# Fitting a Minibinder to a META Domain

How can a small helical protein cover greasy side chains while satisfying the charged and polar groups around them? This site on a META domain-containing protein from Flavobacterium poses that problem, mixing hydrophobic and aromatic residues with acids, lysines and exposed backbone.

Target sequence: MKTRLLLGILVSAILISCKAKMEETTQNIHRKWMLIQFENFQKETLIEKQCYLDLTDQKNAMANMGCNSLGFVYELKNDNEILFNQGRTTHMYCEDHAIESQFLSIVKTISSYKVKGHKLHLRTNTDKELIFVAEDWY

Starting binder, 66 residues: DRRRFDVFKRFLGDNKPEEFYEEVYRYYERYRNSRDEREFRRLIRELRRKYGVPRRDFYKIEYLLD

Here is the predicted structure of the unmutated complex.
């Protein structure tokens, strides 16, 4: 009489476990991330300049968008939120600084992240997206 | 596209055996026909190991996936 109720509970528990596994695999954010999509910049240019965001340290981020070394303090919250605060930067002059300038203009508006396998998606509070690939995926 | 592959070669530099680049190009052509990204990524990873190419910079293969 209660056997069908127990089977229903068991099936539900299996489904919950599958969702937990998927969420766990999307939480490995502490890697070096290479930029492959940002606004209208050509993917070729982003890769050529080796633009990156390094999150291997749990509190300090380092970035380079084709010119200066950019330092930030960052925080992760609620499994999907990220906040960047300004750290230390170098102050070099570069003739081609458009990617860096644009990144700096939006970095404090970045509010959420999602790790999907070897890709990191960052979104701003205006729903714009940056896409990165893990340097060490291959 | 040969042009796109030549850009990729420049990104990796010219210090790998020519056979390596020939095999990457062959797998890239297969990918362009099949659009099977999982197969391409697996074959490229195996090829990197076969020739002892360091992992560093190999993310640049992502350029070829578009």
């Amino acid at each position: 009489m209660k056997t069908r109720l127990l089977l229903g509970i068991l099936v539900s528990a299996i489904l919950i476990s599958c969702k937990a596994k998927m969420e766990e695999t999307t939480q490995n954010i502490h890697r070096k991330w290479m930029l492959i999509q940002f606004e209208n910049f050509q993917k070729e240019t982003l890769i050529e300049k080796q633009c990156y965001l390094d999150l291997t340290d749990q509190k300090n981020a380092m970035a380079n968008m084709g010119c200066n070394s950019l330092g930030f303090v960052y925080e992760l919250k609620n499994d999907n939120e990220i906040l960047f605060n300004q750290g230390r930067t170098t102050h070099m002059y570069c003739e081609d600084h458009a990617i860096e300038s644009q990144f700096l203009s939006i970095v404090k508006t970045i509010s959420s992240y999602k790790v999907k396998g070897h890709k990191l998606h960052l979104r701003t509070n205006t729903d714009k997206e940056l896409i990165f690939v893990a340097e060490d995926w291959y | 596209d040969r042009r796109r592959f030549d850009v990729f070669k420049r990104f990796l530099g010219d210090n790998k055996p020519e056979e390596f680049y020939e095999e990457v190009y062959r797998y890239y052509e297969r990918y362009r026909n099949s659009r099977d990204e999982r197969e391409f990524r697996r074959l490229i990873r195996e090829l990197r190991r076969k020739y002892g190419v360091p992992r560093r910079d190999f993310y640049k293969i992502e350029y070829l996936l578009d």

All structures and outcomes here come from computation, and none from experiment. Each design mutates the running best, initially the starting binder, and replaces it only by ranking higher. Residues belong to the binder unless marked as the target's.

## Helices 1 and 4

The first design puts asparagine in place of Phe11, which rests against target Glu44, Ile47 and Glu48. The mutation is predicted to be harmless. Asn11 only grazes target Glu48, suggesting that the ring's packing is dispensable here.

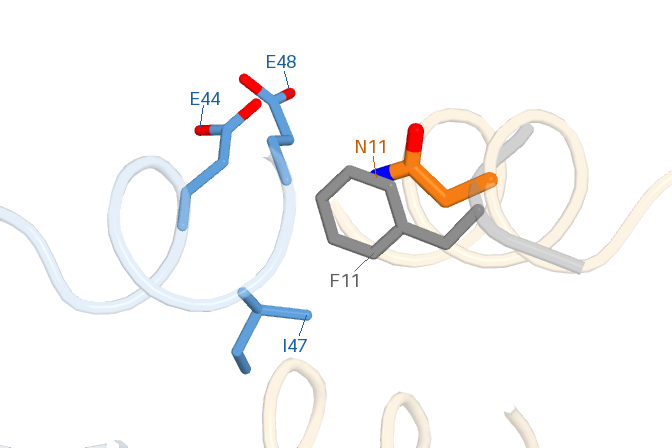
Asparagine (orange) in place of Phe11 (gray), with target Glu44, Ile47 and Glu48 (blue). Throughout, dashed lines are the polar contacts of just the one model drawn; the discussion ignores those that don't recur across predictions.

Next comes isoleucine in place of Glu62, which hydrogen-bonds to target His118 and Tyr138, touches target Val133 and has a backbone hydrogen bond with target Lys43. Predicted binding is weaker. No reliable pose emerges, perhaps because isoleucine cannot supply the carboxylate's hydrogen bonds.

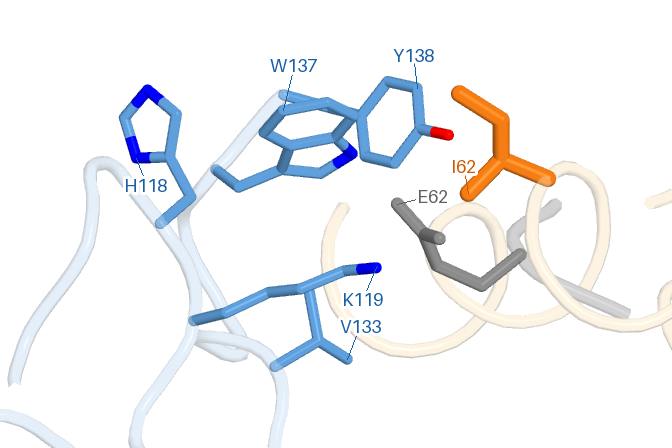
Isoleucine in place of Glu62, with target His118, Val133 and Tyr138.

Asparagine in place of Phe11 returns alongside lysine in place of Tyr63, both rings being neighbors of target Glu44. This design ranks far lower, and its placement is uncertain. Since Asn11 alone is tolerated, suspicion falls on Lys63 or the combination.

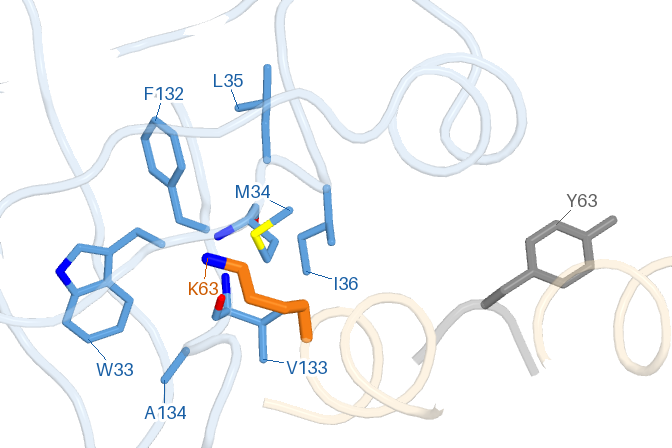
Lysine in place of Tyr63, overlaid on the earlier pose, with target Met34, Ile36 and Val133.

Another design puts tyrosine in place of Phe11, threonine in place of Arg48, leucine in place of Tyr59 and isoleucine in place of Glu62. Arg48 hydrogen-bonds to the backbone of target Tyr138, while Tyr59 covers target Met34, Ile47 and Val133. The calculation strongly disfavors the set and leaves its contacts unresolved. Ile62, unfavorable alone, probably contributes.

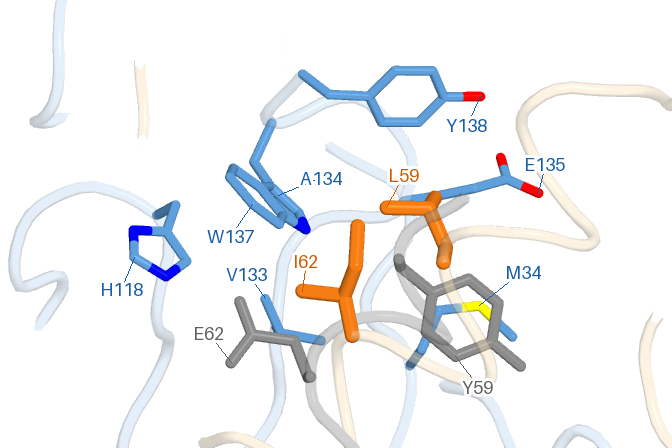
Leucine in place of Tyr59 and isoleucine in place of Glu62, with target Met34, His118 and Tyr138.

Phenylalanine in place of Asp57, which grazes target Gln50, is paired with valine in place of Tyr63, which meets target Glu44. Predicted binding is much stronger, and this becomes the running best. Both positions keep their contacts, while Arg3 gains a salt bridge to target Glu44. That bridge and the removal of a negative charge may suit this acidic site, though neither mutation is tested alone.

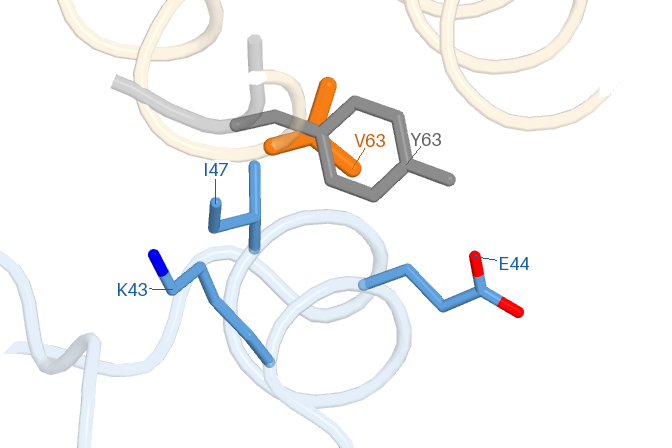
Valine in place of Tyr63, with target Lys43, Glu44 and Ile47.

The next design has alanine in place of Arg48, the backbone partner of target Tyr138, and arginine in place of Lys60, which lies against target Ile47. The pair is predicted to be very harmful. No dependable arrangement is found, possibly because alanine cannot make Arg48's hydrogen bond.

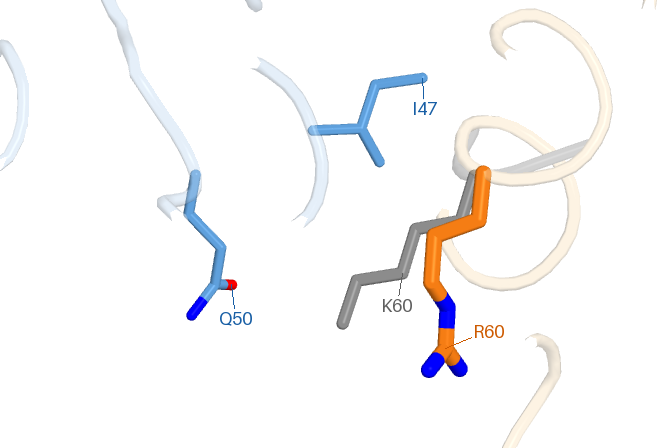
Arginine in place of Lys60, overlaid on the earlier pose, with target Ile47 and Gln50.

Near the chain's ends come tyrosine in place of Arg3, isoleucine in place of Phe11, phenylalanine in place of Leu65 and asparagine in place of Asp66. On the target, Arg3 pairs with Glu44, Phe11 covers Ile47 and Glu48, and the last two meet Lys43. The design ranks far lower, without a trustworthy pose. Losing the salt bridge is one possible cause.

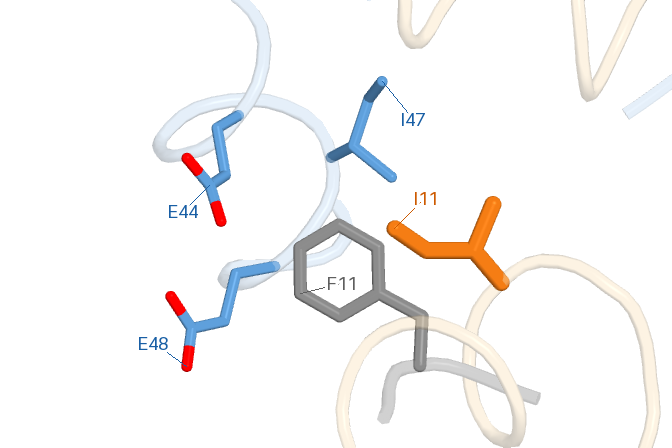
Isoleucine in place of Phe11, with target Glu44, Ile47 and Glu48.

## Around the target's aromatic tail

Tyrosine goes in place of Arg41, which touches target Trp137, hydrogen-bonds to target Tyr138 and sits near the positive target Lys119. The mutation is predicted to be helpful and is carried forward. Tyr41 lies against target His118 and Trp137, hydrogen-bonding to the histidine, while Arg45, Arg55 and Tyr59 gain contacts with the target's tail. A neutral ring with a hydroxyl plausibly relieves repulsion while still offering a polar partner.

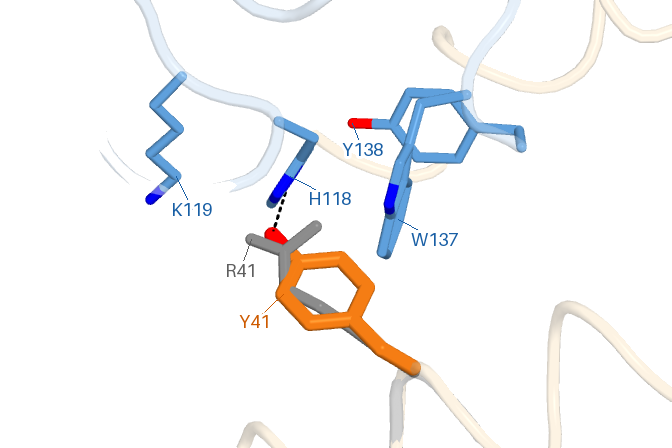
Tyrosine in place of Arg41, with target His118, Lys119, Trp137 and Tyr138.

The following design puts isoleucine in place of Arg3, leucine in place of Glu37, aspartate in place of Tyr41 and asparagine in place of Phe58. Their respective target partners are Glu44, Lys119 (faintly), His118 with Trp137, and Tyr138. Predicted binding is far weaker. The new contacts are uncertain, but removing two rings and a salt bridge probably strips away too much.

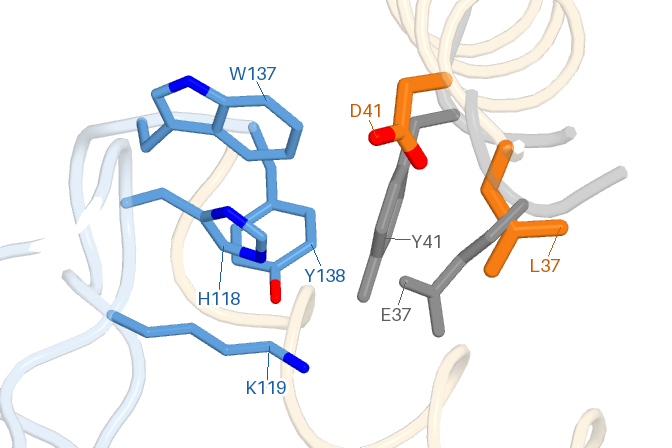
Aspartate in place of Tyr41 and leucine in place of Glu37, overlaid on the earlier pose, with target His118 and Lys119.

Arginine in place of Asp14 and glutamate in place of Arg38, both without steady contacts, accompany methionine in place of Phe58 and tryptophan in place of Tyr59. Both old rings touch target Tyr138, and Tyr59 also covers target Met34, Ile47 and Val133. The calculation favors this design, so all four mutations stay. Met58 keeps its predecessor's contact, and Trp59 trades target Val133 for target Gln50 and Glu135. The broader ring may cover the surface better, although its contribution is not isolated.

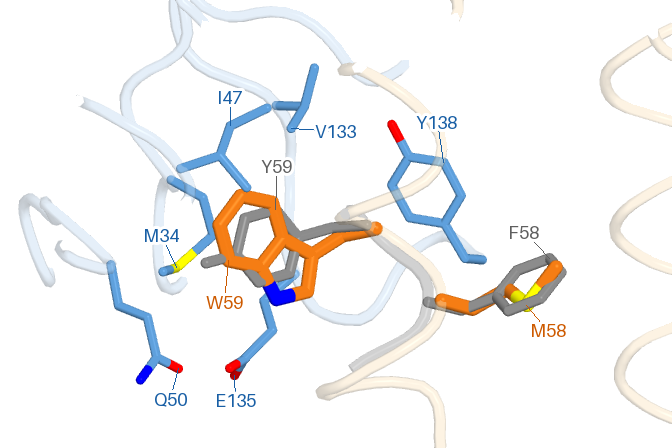
Tryptophan in place of Tyr59 and methionine in place of Phe58, with target Met34, Ile47 and Tyr138.

Next are tryptophan in place of Phe11, lysine in place of Arg48, isoleucine in place of Lys60 and phenylalanine in place of Leu65. Phe11 and Lys60 share target Ile47, while Arg48 and Leu65 hydrogen-bond to target Tyr138 and Lys43, respectively. The result ranks far lower. With no credible pose, contacts cannot explain why.

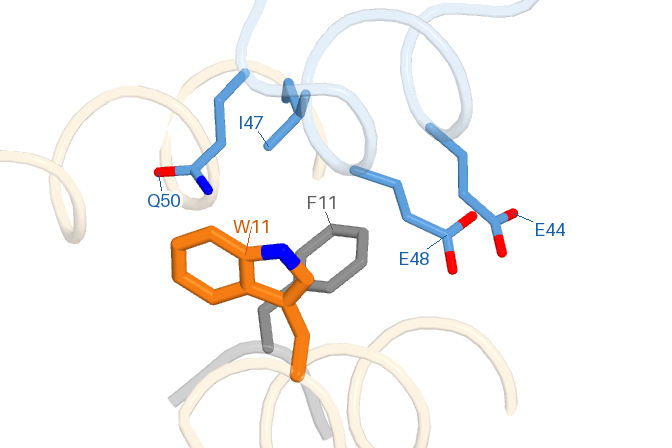
Tryptophan in place of Phe11, overlaid on the earlier pose, with target Glu44, Ile47 and Glu48.

Methionine goes in place of Arg45, which lies along target Trp137 and Tyr138 and hydrogen-bonds to the former's backbone. This is predicted to be harmful. Met45 still touches both residues, so the missing hydrogen bond or positive charge is the likely cost.

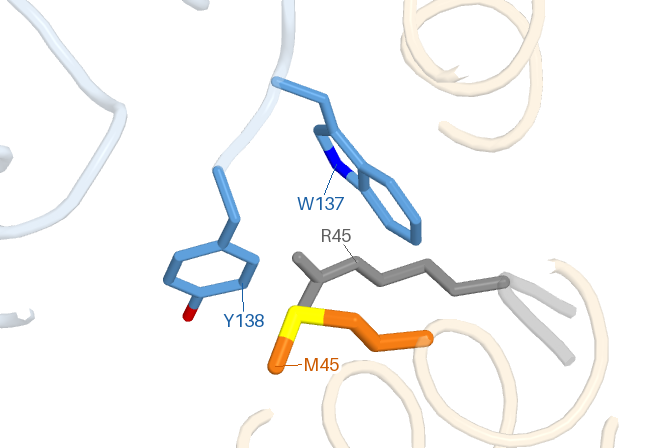
Methionine in place of Arg45, with target Trp137 and Tyr138.

## The periphery and helix 4

On helix 2, glutamate goes in place of Arg26, which has no lasting target contact. Predicted binding is essentially unchanged. Glu26 also stays clear of the target. Arg10 loses its salt bridge to target Glu48 and Asp66 its backbone bond with target Lys43, suggesting that neither is essential.

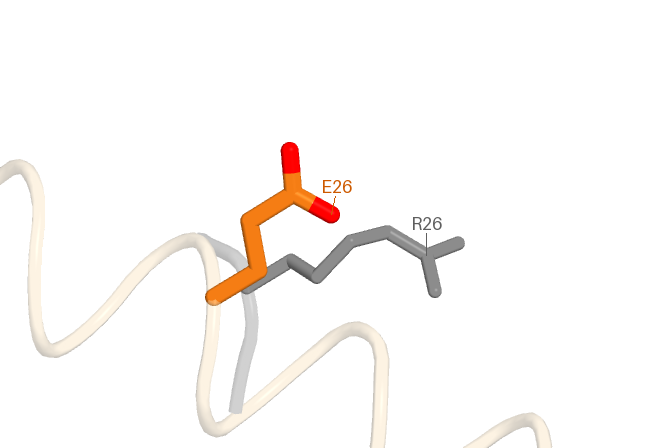
Glutamate in place of Arg26, with no target residue near enough to draw.

Glutamine in place of Arg56, a neighbor of target Glu135, joins tyrosine in place of Glu62, which bridges target His118 and Tyr138. The pair is strongly disfavored by the calculation. Packing persists, but Tyr62 lacks the hydrogen bond to target Tyr138, Tyr41 loses its bond to target His118, and Arg10 loses its salt bridges. As with isoleucine, replacing the carboxylate probably disrupts a polar network.

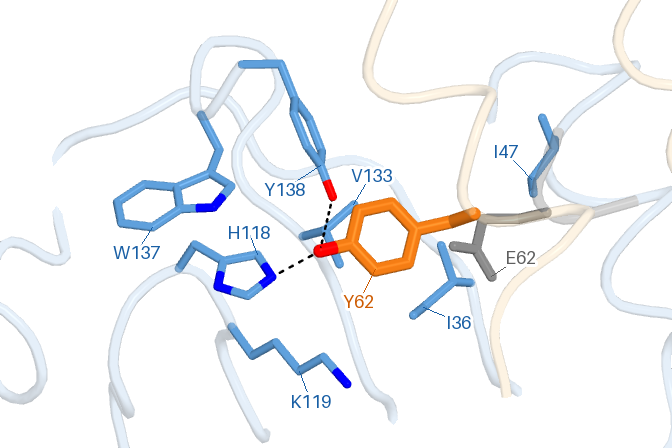
Tyrosine in place of Glu62, with target Ile36, His118, Val133 and Tyr138.

Isoleucine is tried in place of Leu65, whose backbone hydrogen-bonds to target Lys43. The design ranks about level, so leucine stays. The bond survives, as suits a main-chain interaction, though the neighboring one from Asp66 disappears.

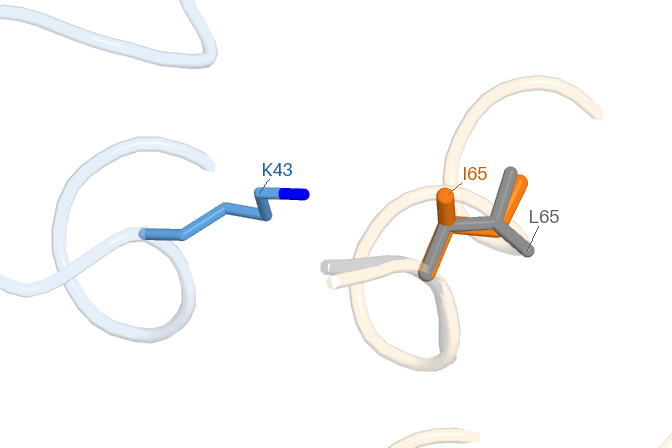
Isoleucine in place of Leu65, with target Lys43.

## Helices 3 and 4

One design combines glycine in place of Ser34, arginine in place of Tyr41, tyrosine in place of Trp59 and phenylalanine in place of Lys60. Ser34 has no steady partner, Tyr41 bonds to target His118, and the others share target Ile47 and Gln50. Predicted binding is much weaker. Arg41 again approaches target Lys119, Tyr59 misses target Glu135, and Arg45 loses its hydrogen bond. Renewed repulsion is probably part of the cost.

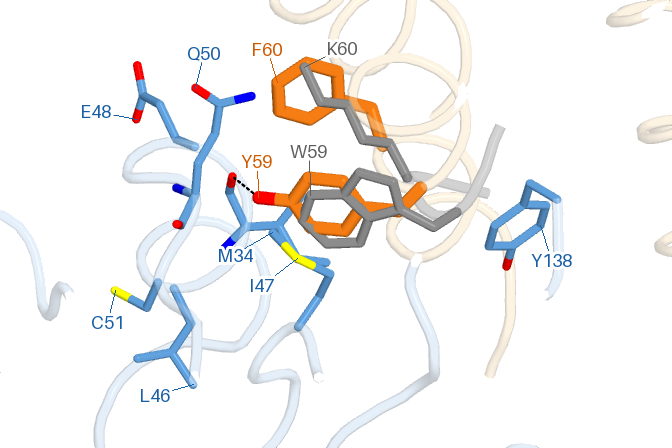
Tyrosine in place of Trp59 and phenylalanine in place of Lys60, with target Met34, Ile47 and Gln50.

Another has phenylalanine in place of both Val7 and Val63, arginine in place of Tyr41 and glutamate in place of Arg55. The valines touch target Glu44, Tyr41 meets target His118, and Arg55 bonds to the backbone of target Asp136 and Tyr138. The combination is predicted to be very harmful and cannot be placed reliably. Crowding and like-charge repulsion are both plausible causes.

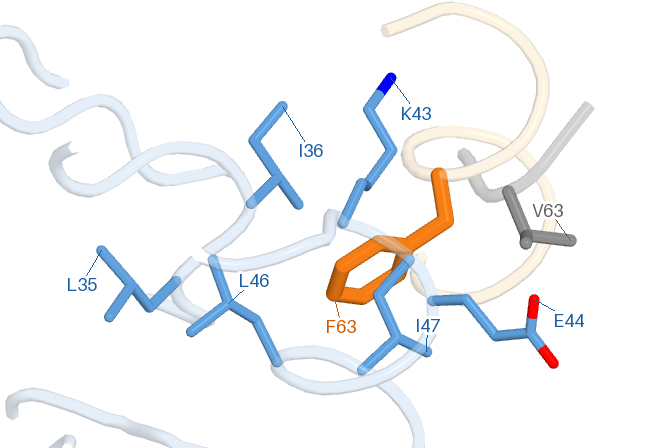
Phenylalanine in place of Val63, overlaid on the earlier pose, with target Lys43, Glu44 and Ile47.

Phenylalanine goes in place of Arg45, the backbone partner of target Trp137. This design ranks far lower. Phe45 touches only target Tyr138, and Arg55 loses its bond to that residue, although Trp59 gains target Val133. Like methionine, the ring cannot donate a hydrogen bond, and its rigidity may explain the larger penalty.

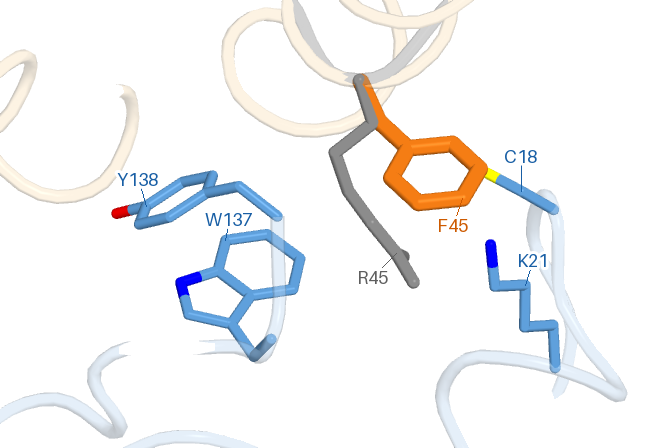
Phenylalanine in place of Arg45, with the old binder overlaid on the new pose, and target Cys18, Lys21, Trp137 and Tyr138.

Lysine goes in place of both Arg48 and Arg55, which each hydrogen-bond to the backbone of target Tyr138. The calculation disfavors the exchange. Lys48 keeps that bond, but Lys55 retains only the one to target Asp136, and Tyr41, Arg45 and Asp66 lose hydrogen bonds. Since charge is conserved, arginine's reach and multiple donors probably matter.

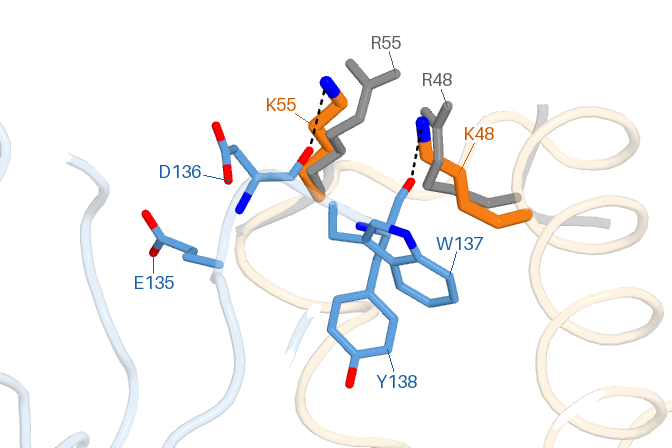
Lysine in place of Arg48 and Arg55, with target Asp136, Trp137 and Tyr138.

## The whole interface

The best design overall carries Arg14, Glu38, Tyr41, Phe57, Met58, Trp59 and Val63. Its interface is confidently modelled, and its predicted binding is far stronger than the starting binder's.

Final sequence: DRRRFDVFKRFLGRNKPEEFYEEVYRYYERYRNSRDEEEFYRLIRELRRKYGVPRRFMWKIEVLLD

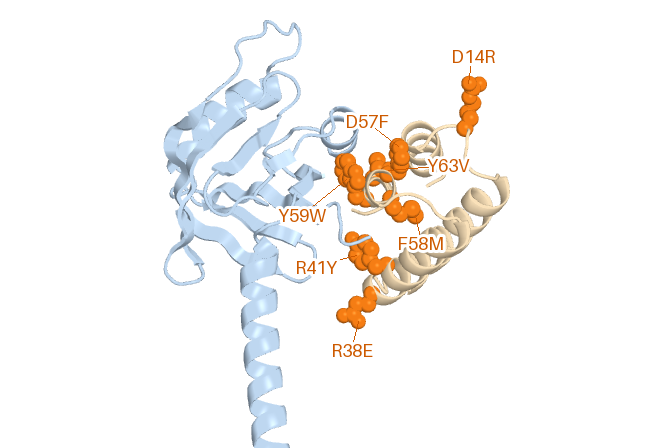
The final complex, with the target pale blue, the binder pale orange and side chains that differ from the start as orange spheres.

The predictions favor a binder that surrounds the target's tail, from Asp136 to Tyr138, with arginines at binder positions 45, 48 and 55 supplying both packing and hydrogen bonds to its backbone. They also favor tyrosine at 41 beside target His118, and glutamate at 62 linking that histidine to target Tyr138.

Tryptophan at 59 over target Met34 and Ile47, methionine at 58 and a compact valine at 63 are favored too, though only as parts of combinations. Arg3 and Arg10 complement the target's acidic helix, while positions 11, 26 and 65 each tolerate the single mutation tried. The calculation disfavors positive charge beside target Lys119, purely hydrophobic side chains at 45 or 62, and exchanging the arginines at 48 and 55 together for lysine.